The starting design was a helical minibinder of 79 residues, modelled with its fourth helix lying along the MAGE domain of human necdin.

Target sequence: LVQKAHELMWYVLVKDQKKMIIWFPDMVKDVIGSYKKWCRSILRRTSLILARVFGLHLRLTSLHTMEFALVKALEPEELDRVALSNRMPMTGLLLMILSLIYVKGRGARESAVWNVLRILGLRPWKKHSTFGDVRKLITEEFVQMNYLKYQRVPYVEPPEYEFFWGSRASREITKMQIMEFLARVFKKDPQAWPSRYREA

Starting binder: MYSEEYYERVEKIYNDVLEKIKRLIKEDREEAKKLGDKTYEAMLRAALEENNVDLPEEPFDLLVFELEKLHDEVFGLDN

Here is the predicted structure of the unmutated complex.
């Protein structure tokens, strides 16, 4: 169920980014599939992740047509400060990575970042319809934007890499914002990022 | 088969249930938390039956989901 909730979360985010209708029958057909018996549990977890991680509310807008919309819960000004104002899913992804780095202290091994992103259904070898090549996004684009640094760990074989806060992130994102984000994510759900991580 | 008037009736019934749940939360937050979100499905089902409304399973599940979402917003995910 957790894996399906992550898949549905990304499905809904993609539809919203593309300005496409988020239609319940399509959610069942394309994502829930054989887990239809568990539909409410999947929707409920998806909705909580969207709210806690991305500041988005999944709202039923028409019972007749069974359509949903994503509604913003975060202040637009805070989102604009991370320079991702038109890409709400990207802001959530960046904040998760920055929060992990903050919790780890100075830096976070790339493997640790990928372990956390797995809770969202992101894998380094899999192209994602919303984010495209997630590996390229976090190792190249966010780095080029100075939100992250991506550096090889010296003297380690095989090569390993670490992520650090970039200079732009350090200037634009406060420790208070990270603590508020972590407080939202760390409410005592054993499935919540990043305290409990489980493969299914 | 299902008219706009039908869905308006359903939405009115849903809103009545929603207001009852909001009032319970306002009047006795600890009792509302203790009763839990599992009572919401039963409340909606009873209200539909009292009004002789036959709602297919999928729309019913979506309305219950909206009530459960309210519960999560108020009380969080705590175990």
């Amino acid at each position: 169920l957790v894996q399906k909730a992550h898949e549905l979360m990304w499905y809904v985010l993609v539809k919203d980014q593309k300005k496409m209708i988020i239609w319940f029958p399509d959610m069942v057909k394309d994502v829930i599939g054989s887990y239809k018996k568990w539909c409410r549990s999947i929707l409920r977890r998806t909705s909580l992740i969207l709210a806690r991680v991305f500041g988005l509310h999944l709202r039923l807008t028409s019972l007749h047509t069974m359509e949903f919309a994503l509604v913003k819960a975060l202040e637009p000004e805070e989102l604009d400060r991370v320079a991702l104002s038109n890409r709400m899913p990207m802001t959530g992804l960046l904040l998760m990575i920055l929060s992990l780095i903050y919790v780890k202290g100075r830096g976070a091994r790339e493997s640790a970042v990928w372990n956390v992103l797995r809770i969202l259904g992101l894998r380094p070898w899999k192209k994602h319809s919303t984010f495209g090549d997630v590996r390229k996004l976090i190792t190249e684009e966010f780095v080029q934007m100075n939100y992250l640094k991506y550096q090889r760990v010296p003297y380690v074989e095989p090569p390993e890499y670490e992520f650090f806060w970039g200079s732009r992130a350090s200037r634009e994102i406060t420790k208070m914002q990270i603590m508020e984000f972590l407080a939202r994510v760390f409410k005592k759900d054993p499935q919540a990022w990043p305290s409990r991580y489980r493969e299914a | 088969m299902y008219s706009e008037e039908y869905y308006e009736r359903v939405e009115k019934i849903y809103n009545d249930v929603l207001e009852k749940i909001k009032r319970l939360i306002k009047e006795d937050r600890e009792e509302a938390k203790k009763l839990g979100d599992k009572t919401y499905e039963a409340m909606l089902r009873a209200a539909l039956e009292e009004n002789n409304v036959d709602l297919p399973e999928e729309p019913f599940d979506l309305l219950v989901f909206e009530l459960e979402k309210l519960h999560d917003e108020v009380f969080g995910l705590d175990n």

Binder Leu62 and Phe65 sat on a largely hydrophobic patch around target Phe68, while acidic binder side chains paired with target Lys36, Arg40 and Arg44. Binder Glu66 and Lys69 hydrogen-bonded to the backbone of a target strand. All structures and binding changes here were computed, not measured, and reflect how a structure prediction model judged each variant's interface. Each variant was made from, and compared with, the best design so far, called the reference.

## Position 7

The first variant had methionine in place of Tyr7, which rested against target Leu63 and His64 from helix 1. It ranked worse. Methionine reached the same two residues, but binder Val10 lost contact with target Leu63. A flat ring may have supported that loop better than a flexible chain.

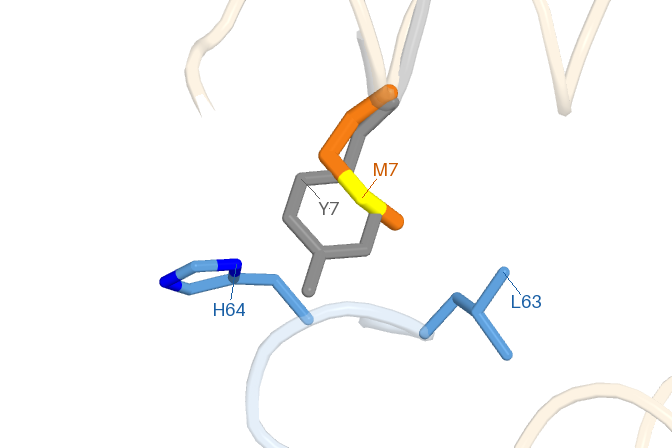
Methionine in place of Tyr7 beside target Leu63 and His64, with the old side chain gray, the new one orange and target residues blue. Only one of the repeated predictions is pictured each time, with dashes for its possible hydrogen bonds; a bond that most other predictions lack is treated as absent in the text.

## Position 69

Next came tyrosine in place of Lys69, which hydrogen-bonded to the backbone of target Leu58. The result was a predicted loss. The ring lay against target Ser47 and His57, and the binder shifted. That packing probably failed to make up for the missing backbone bond.

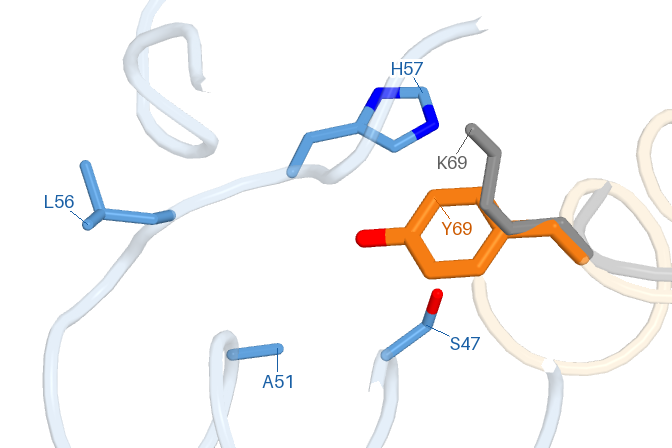
Tyrosine in place of Lys69, with target Ser47, Ala51, Leu56 and His57.

## Positions 31 and 58

Lysine in place of Glu31, off the interface in helix 2, came with aspartate in place of Glu58, which touched target Phe24 and paired with target Lys36. The ranking hardly moved, and the reference stayed. Although the pose shifted, aspartate kept both contacts and Lys31 made no steady one, suggesting that a shorter acid sufficed.

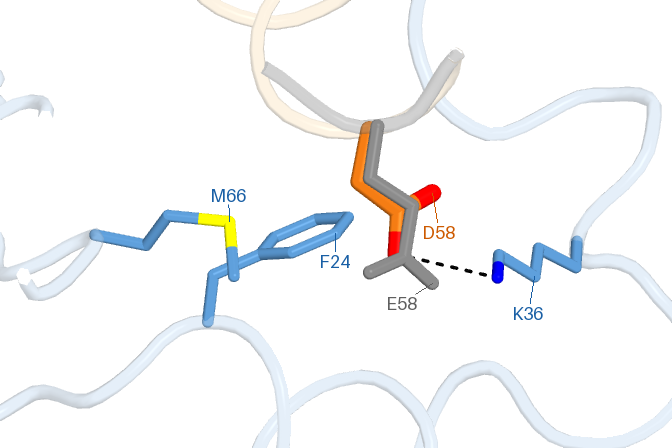
Aspartate in place of Glu58, with target Phe24, Lys36 and Met66.

## Position 63

This variant put valine in place of binder Leu63, which leaned on the target's own Leu63. The calculation showed no real preference, so leucine was retained. Valine held the same contact, which apparently tolerated a smaller aliphatic group.

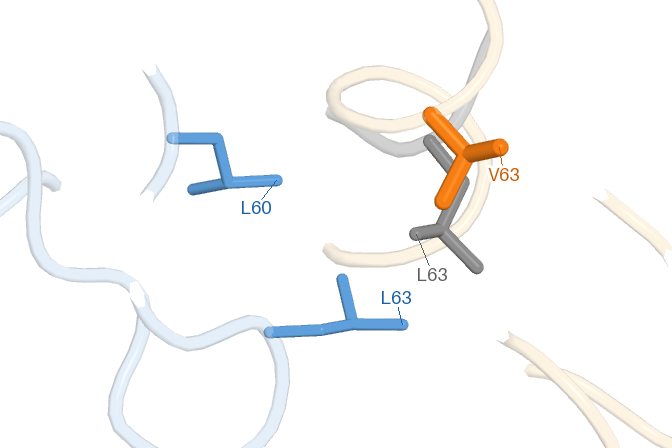
Valine in place of binder Leu63, with target Leu60 and Leu63.

## Positions 34 and 73

Glutamate in place of Lys34, which had no steady partner, was paired with arginine in place of Glu73, which grazed target His57. Predicted binding was essentially unchanged, and neither was adopted here. Arg73 hydrogen-bonded to that histidine, while binder Pro59 lost target Met66; the differences may have cancelled.

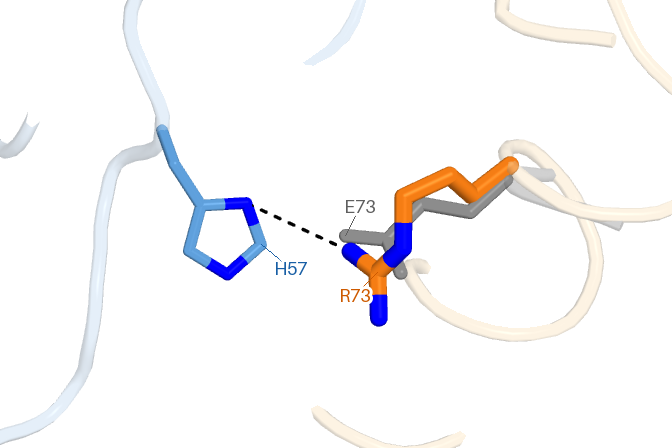
Arginine in place of Glu73, with target His57.

## Positions 61 and 69

Helix 4 received tyrosine in place of Asp61, a salt-bridge partner of target Arg40, and methionine in place of Lys69, the donor to the target's Leu58 backbone. The pair was strongly disfavored by the calculation. Tyrosine lay against target Arg40 and methionine against target Arg44, but both polar links were gone. Their loss likely mattered, though the cost could not be divided between them.

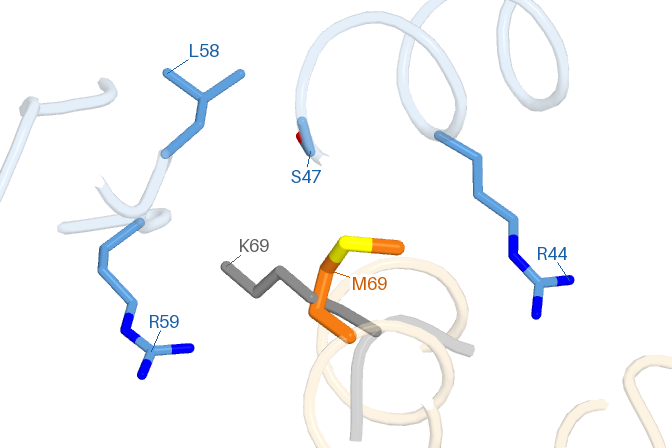
Methionine in place of Lys69, with target Arg44, Ser47, Leu58 and Arg59.

## Positions 59 and 73

Glutamine in place of Pro59, which met target Leu63 and Met66 near the start of helix 4, accompanied arginine in place of Glu73, beside target His57. This variant ranked slightly better and became the reference. In a shifted pose, Gln59 kept proline's contacts and added a hydrogen bond to the backbone of target Leu63, while Arg73 only brushed the histidine. The new bond, which proline cannot donate, was a plausible contributor, but neither mutation was tested alone.

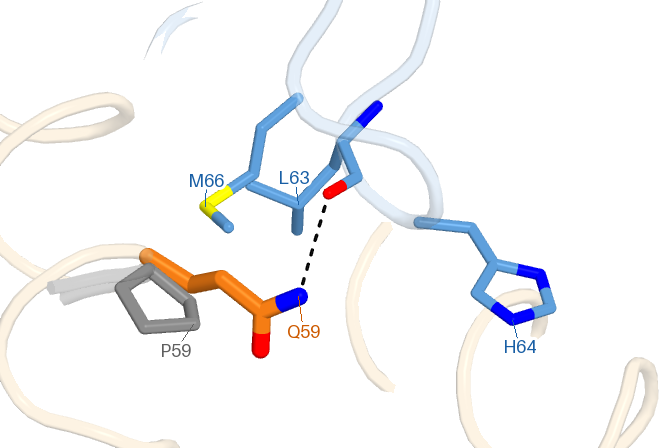
Glutamine in place of Pro59, with target Leu63, His64 and Met66.

## Positions 38 and 68

Glutamate in place of Lys38, a helix 3 residue without steady target contact, came with glutamine in place of Glu68, by then salt-bridged to target Arg40 and Arg44. Together they gave a predicted gain and were carried forward. Gln68 still lay along target Arg44, and as the binder shifted, its Asp37 switched from that arginine to target Arg40 and its Asp72 reached target Leu48. Neighboring acids may have made Glu68's charge dispensable, or Glu38 may have suited this basic surface from a distance.

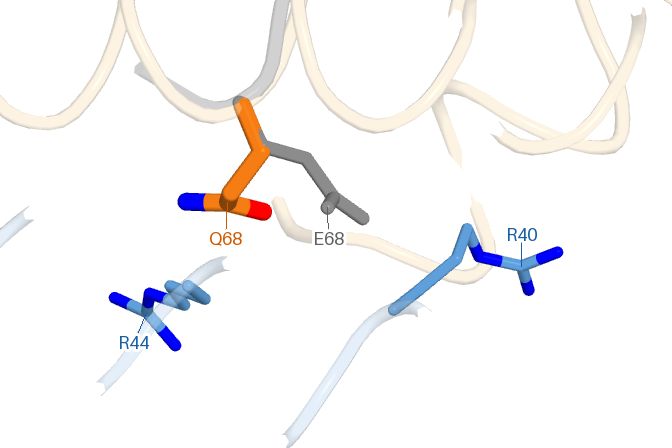
Glutamine in place of Glu68, with target Arg40 and Arg44.

## Position 18

The next mutation was lysine in place of Leu18, a helix 1 residue with no lasting hold on the target. It was predicted to stabilize the complex and entered the reference. Lysine made no steady contact either, so the contacts did not explain the gain.

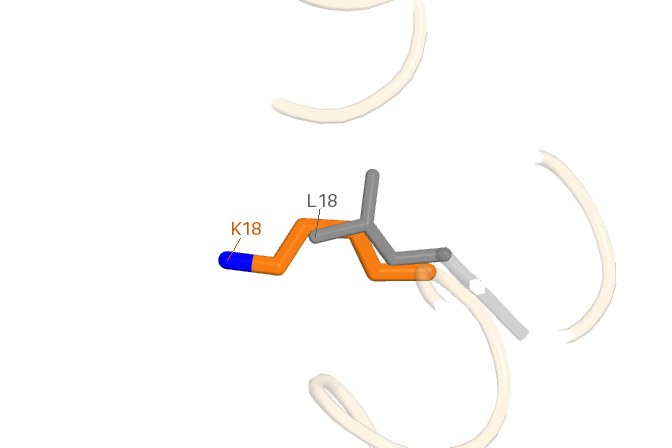
Lysine in place of Leu18, with no target residue near enough to draw.

## Positions 41 and 63

Tryptophan in place of Glu41, which paired with target Arg40 from helix 3, was combined with tyrosine in place of binder Leu63, which touched target Leu63. The variant was expected to be a weaker binder. Both rings kept those neighbors, and tyrosine added a backbone hydrogen bond, but the salt bridge at position 41 vanished, as did that between binder Glu58 and target Lys36. Added bulk seemed a poor exchange for charge pairing.

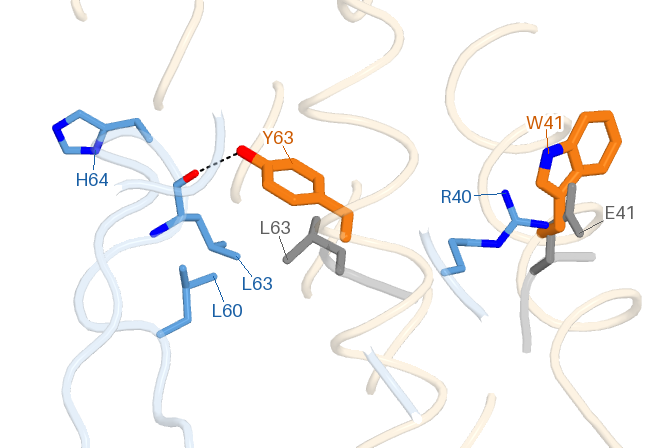
Tryptophan in place of Glu41 and tyrosine in place of binder Leu63, with target Arg40, Leu60, Leu63 and His64.

## Positions 77 and 79

The binder's tail took phenylalanine in place of Leu77, whose backbone bonded to target Arg52, and tyrosine in place of Asn79, which skimmed target Arg52 and Lys188. A large predicted loss followed. Phe77 met target Arg44, Arg45 and Leu48, and Tyr79 reached a patch including target Phe186, Trp193 and Arg196. Meanwhile binder Glu58 lost target Phe24 and binder Asp61 lost target Cys39, so accommodating the rings may have disturbed the main helix.

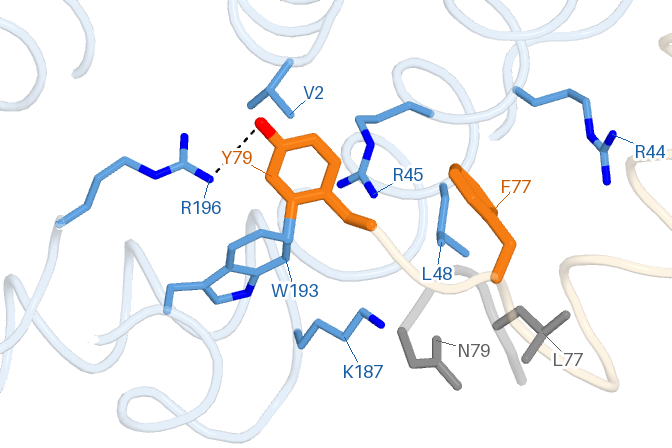
Phenylalanine in place of Leu77 and tyrosine in place of Asn79, with target residues including Arg45, Leu48, Trp193 and Arg196.

## Positions 59 and 69

Proline in place of Gln59, now bonded to the backbone of target Leu63 and His64, came with serine in place of Lys69, still bonded to that of target Leu58. This combination ranked worse. Proline preserved the packing and serine just reached target Ser47, but neither made those backbone bonds, which was the likely cost.

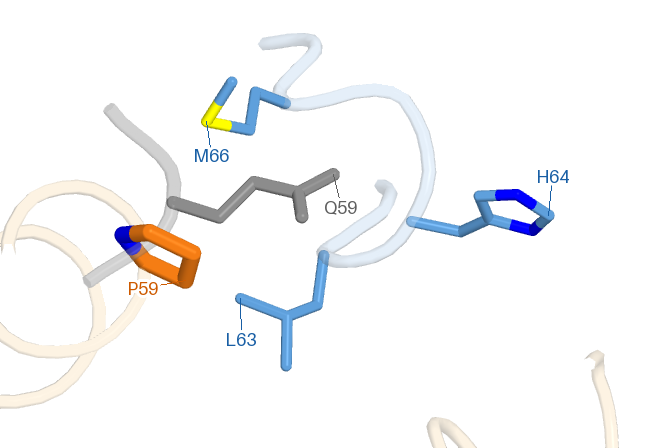
Proline in place of Gln59, with target Leu63, His64 and Met66.

## Positions 8 and 78

Lysine in place of Glu8, which had no steady partner, joined glutamine in place of Asp78, loosely set against target Leu48, Ala51 and Arg52. The calculation disfavored the pair. Gln78 gained a hydrogen bond to target Arg52, so local contacts offered little explanation. Removing two acids may have reduced attraction to this basic site.

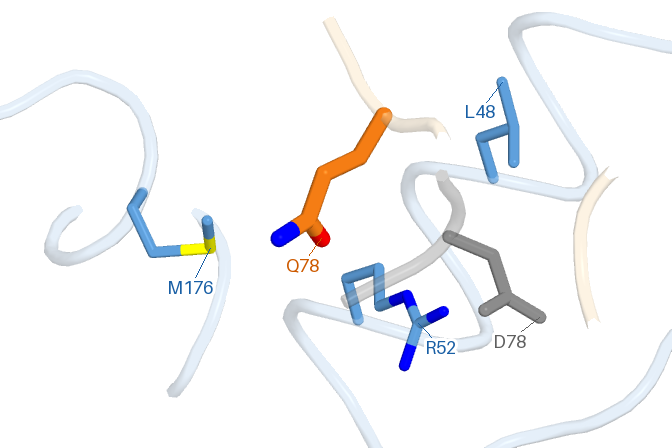
Glutamine in place of Asp78, with target Leu48, Arg52 and Met176.

## Positions 37 and 65

This variant had glutamate in place of Asp37, a partner of target Arg40, and histidine in place of Phe65, which nestled among target Leu43, Arg44, Ser47 and Phe68. It ranked far worse. The binder could not be placed reliably, leaving no contacts to interpret. A smaller, polar ring on the hydrophobic patch was the natural suspect, though the longer acid could have contributed.

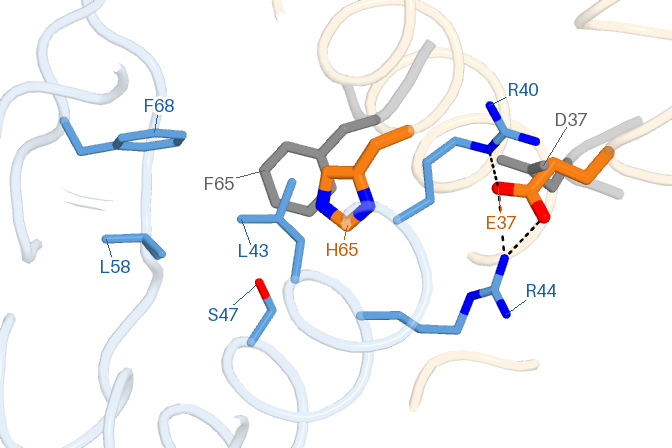
Glutamate in place of Asp37 and histidine in place of Phe65, with target residues including Arg40, Leu43 and Phe68.

## Positions 73 and 78

Glutamate went in place of both Arg73, which brushed target His57, and Asp78, which lay lightly against target Leu48, Ala51 and Arg52. The mutations were predicted to destabilize the complex. Glu73 had no steady partner, Glu78 formed a salt bridge with target Lys187, and binder Leu77 took over target Leu48 from binder Asp72. The rearranged tail may have cost more than its new bridge returned.

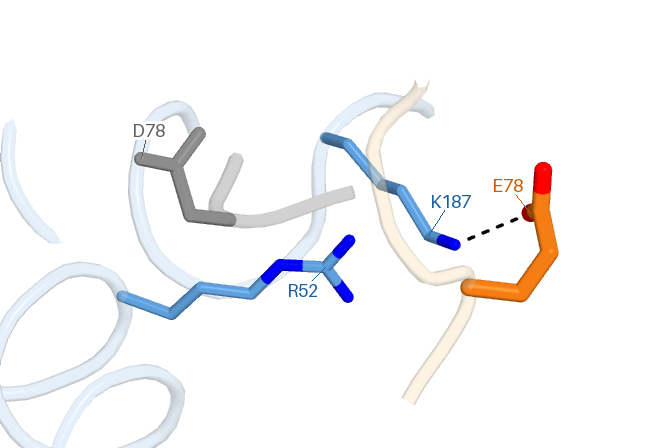
Glutamate in place of Asp78, with target Arg52 and Lys187.

## Positions 37 and 59

Serine in place of Asp37, which paired with target Arg40, was tried with histidine in place of Gln59, which held the target loop at Leu63 and His64. The predicted loss was large. Serine had no steady contact, histidine only grazed target Leu63 and Met66, and binder Tyr7 and Leu63 both let go of target Leu63. Two separate attachments had probably loosened at once.

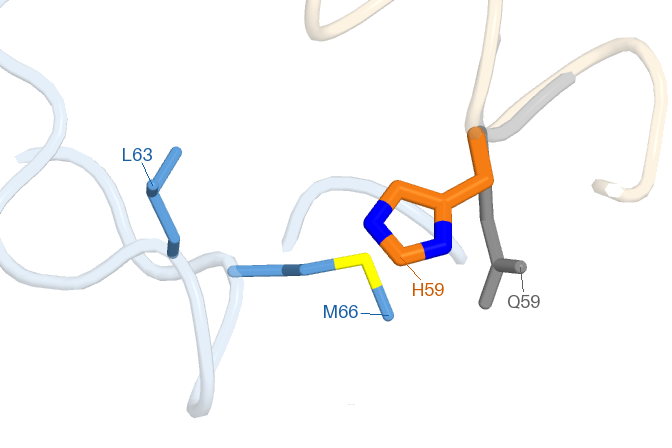
Histidine in place of Gln59, with target Leu63 and Met66.

## The resulting design

The best design was the reference established by lysine in place of Leu18, which also carried Glu38, Gln59, Gln68 and Arg73. It ranked far better than the start, with a confidently predicted interface.

Final binder: MYSEEYYERVEKIYNDVKEKIKRLIKEDREEAKKLGDETYEAMLRAALEENNVDLPEEQFDLLVFELQKLHDRVFGLDN

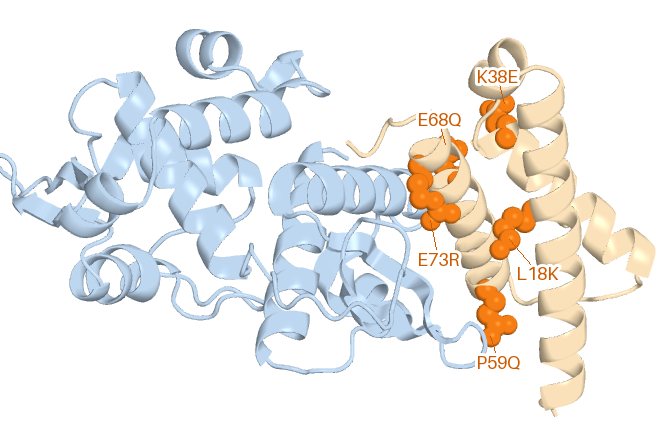
The final complex, with the target pale blue, the binder pale orange and side chains that differ from the start as orange spheres.

The predictions favored a helix with a hydrophobic center and polar attachments around it. Binder Leu62, never varied, and Phe65 covered the patch around target Phe68. An aromatic ring at binder position 7 and leucine or valine at 63 suited the target's Leu63 loop. Binder Gln59, the untested Glu66 and Lys69 supplied polar side chains long enough to reach the target's backbone. Acids at binder positions 37, 41, 58, 61 and 72 faced the target's Lys36, Arg40 and Arg44, whereas position 68 could be neutral.

The calculation disfavored every variant that replaced binder Lys69 or Phe65, removed the acid at 37, 41 or 61, or altered the tail, although most of those mutations came in pairs. Extra contacts from bulky aromatics did not bring predicted gains; the predictions favored preserving the central packing and the hydrogen bonds to the target's backbone.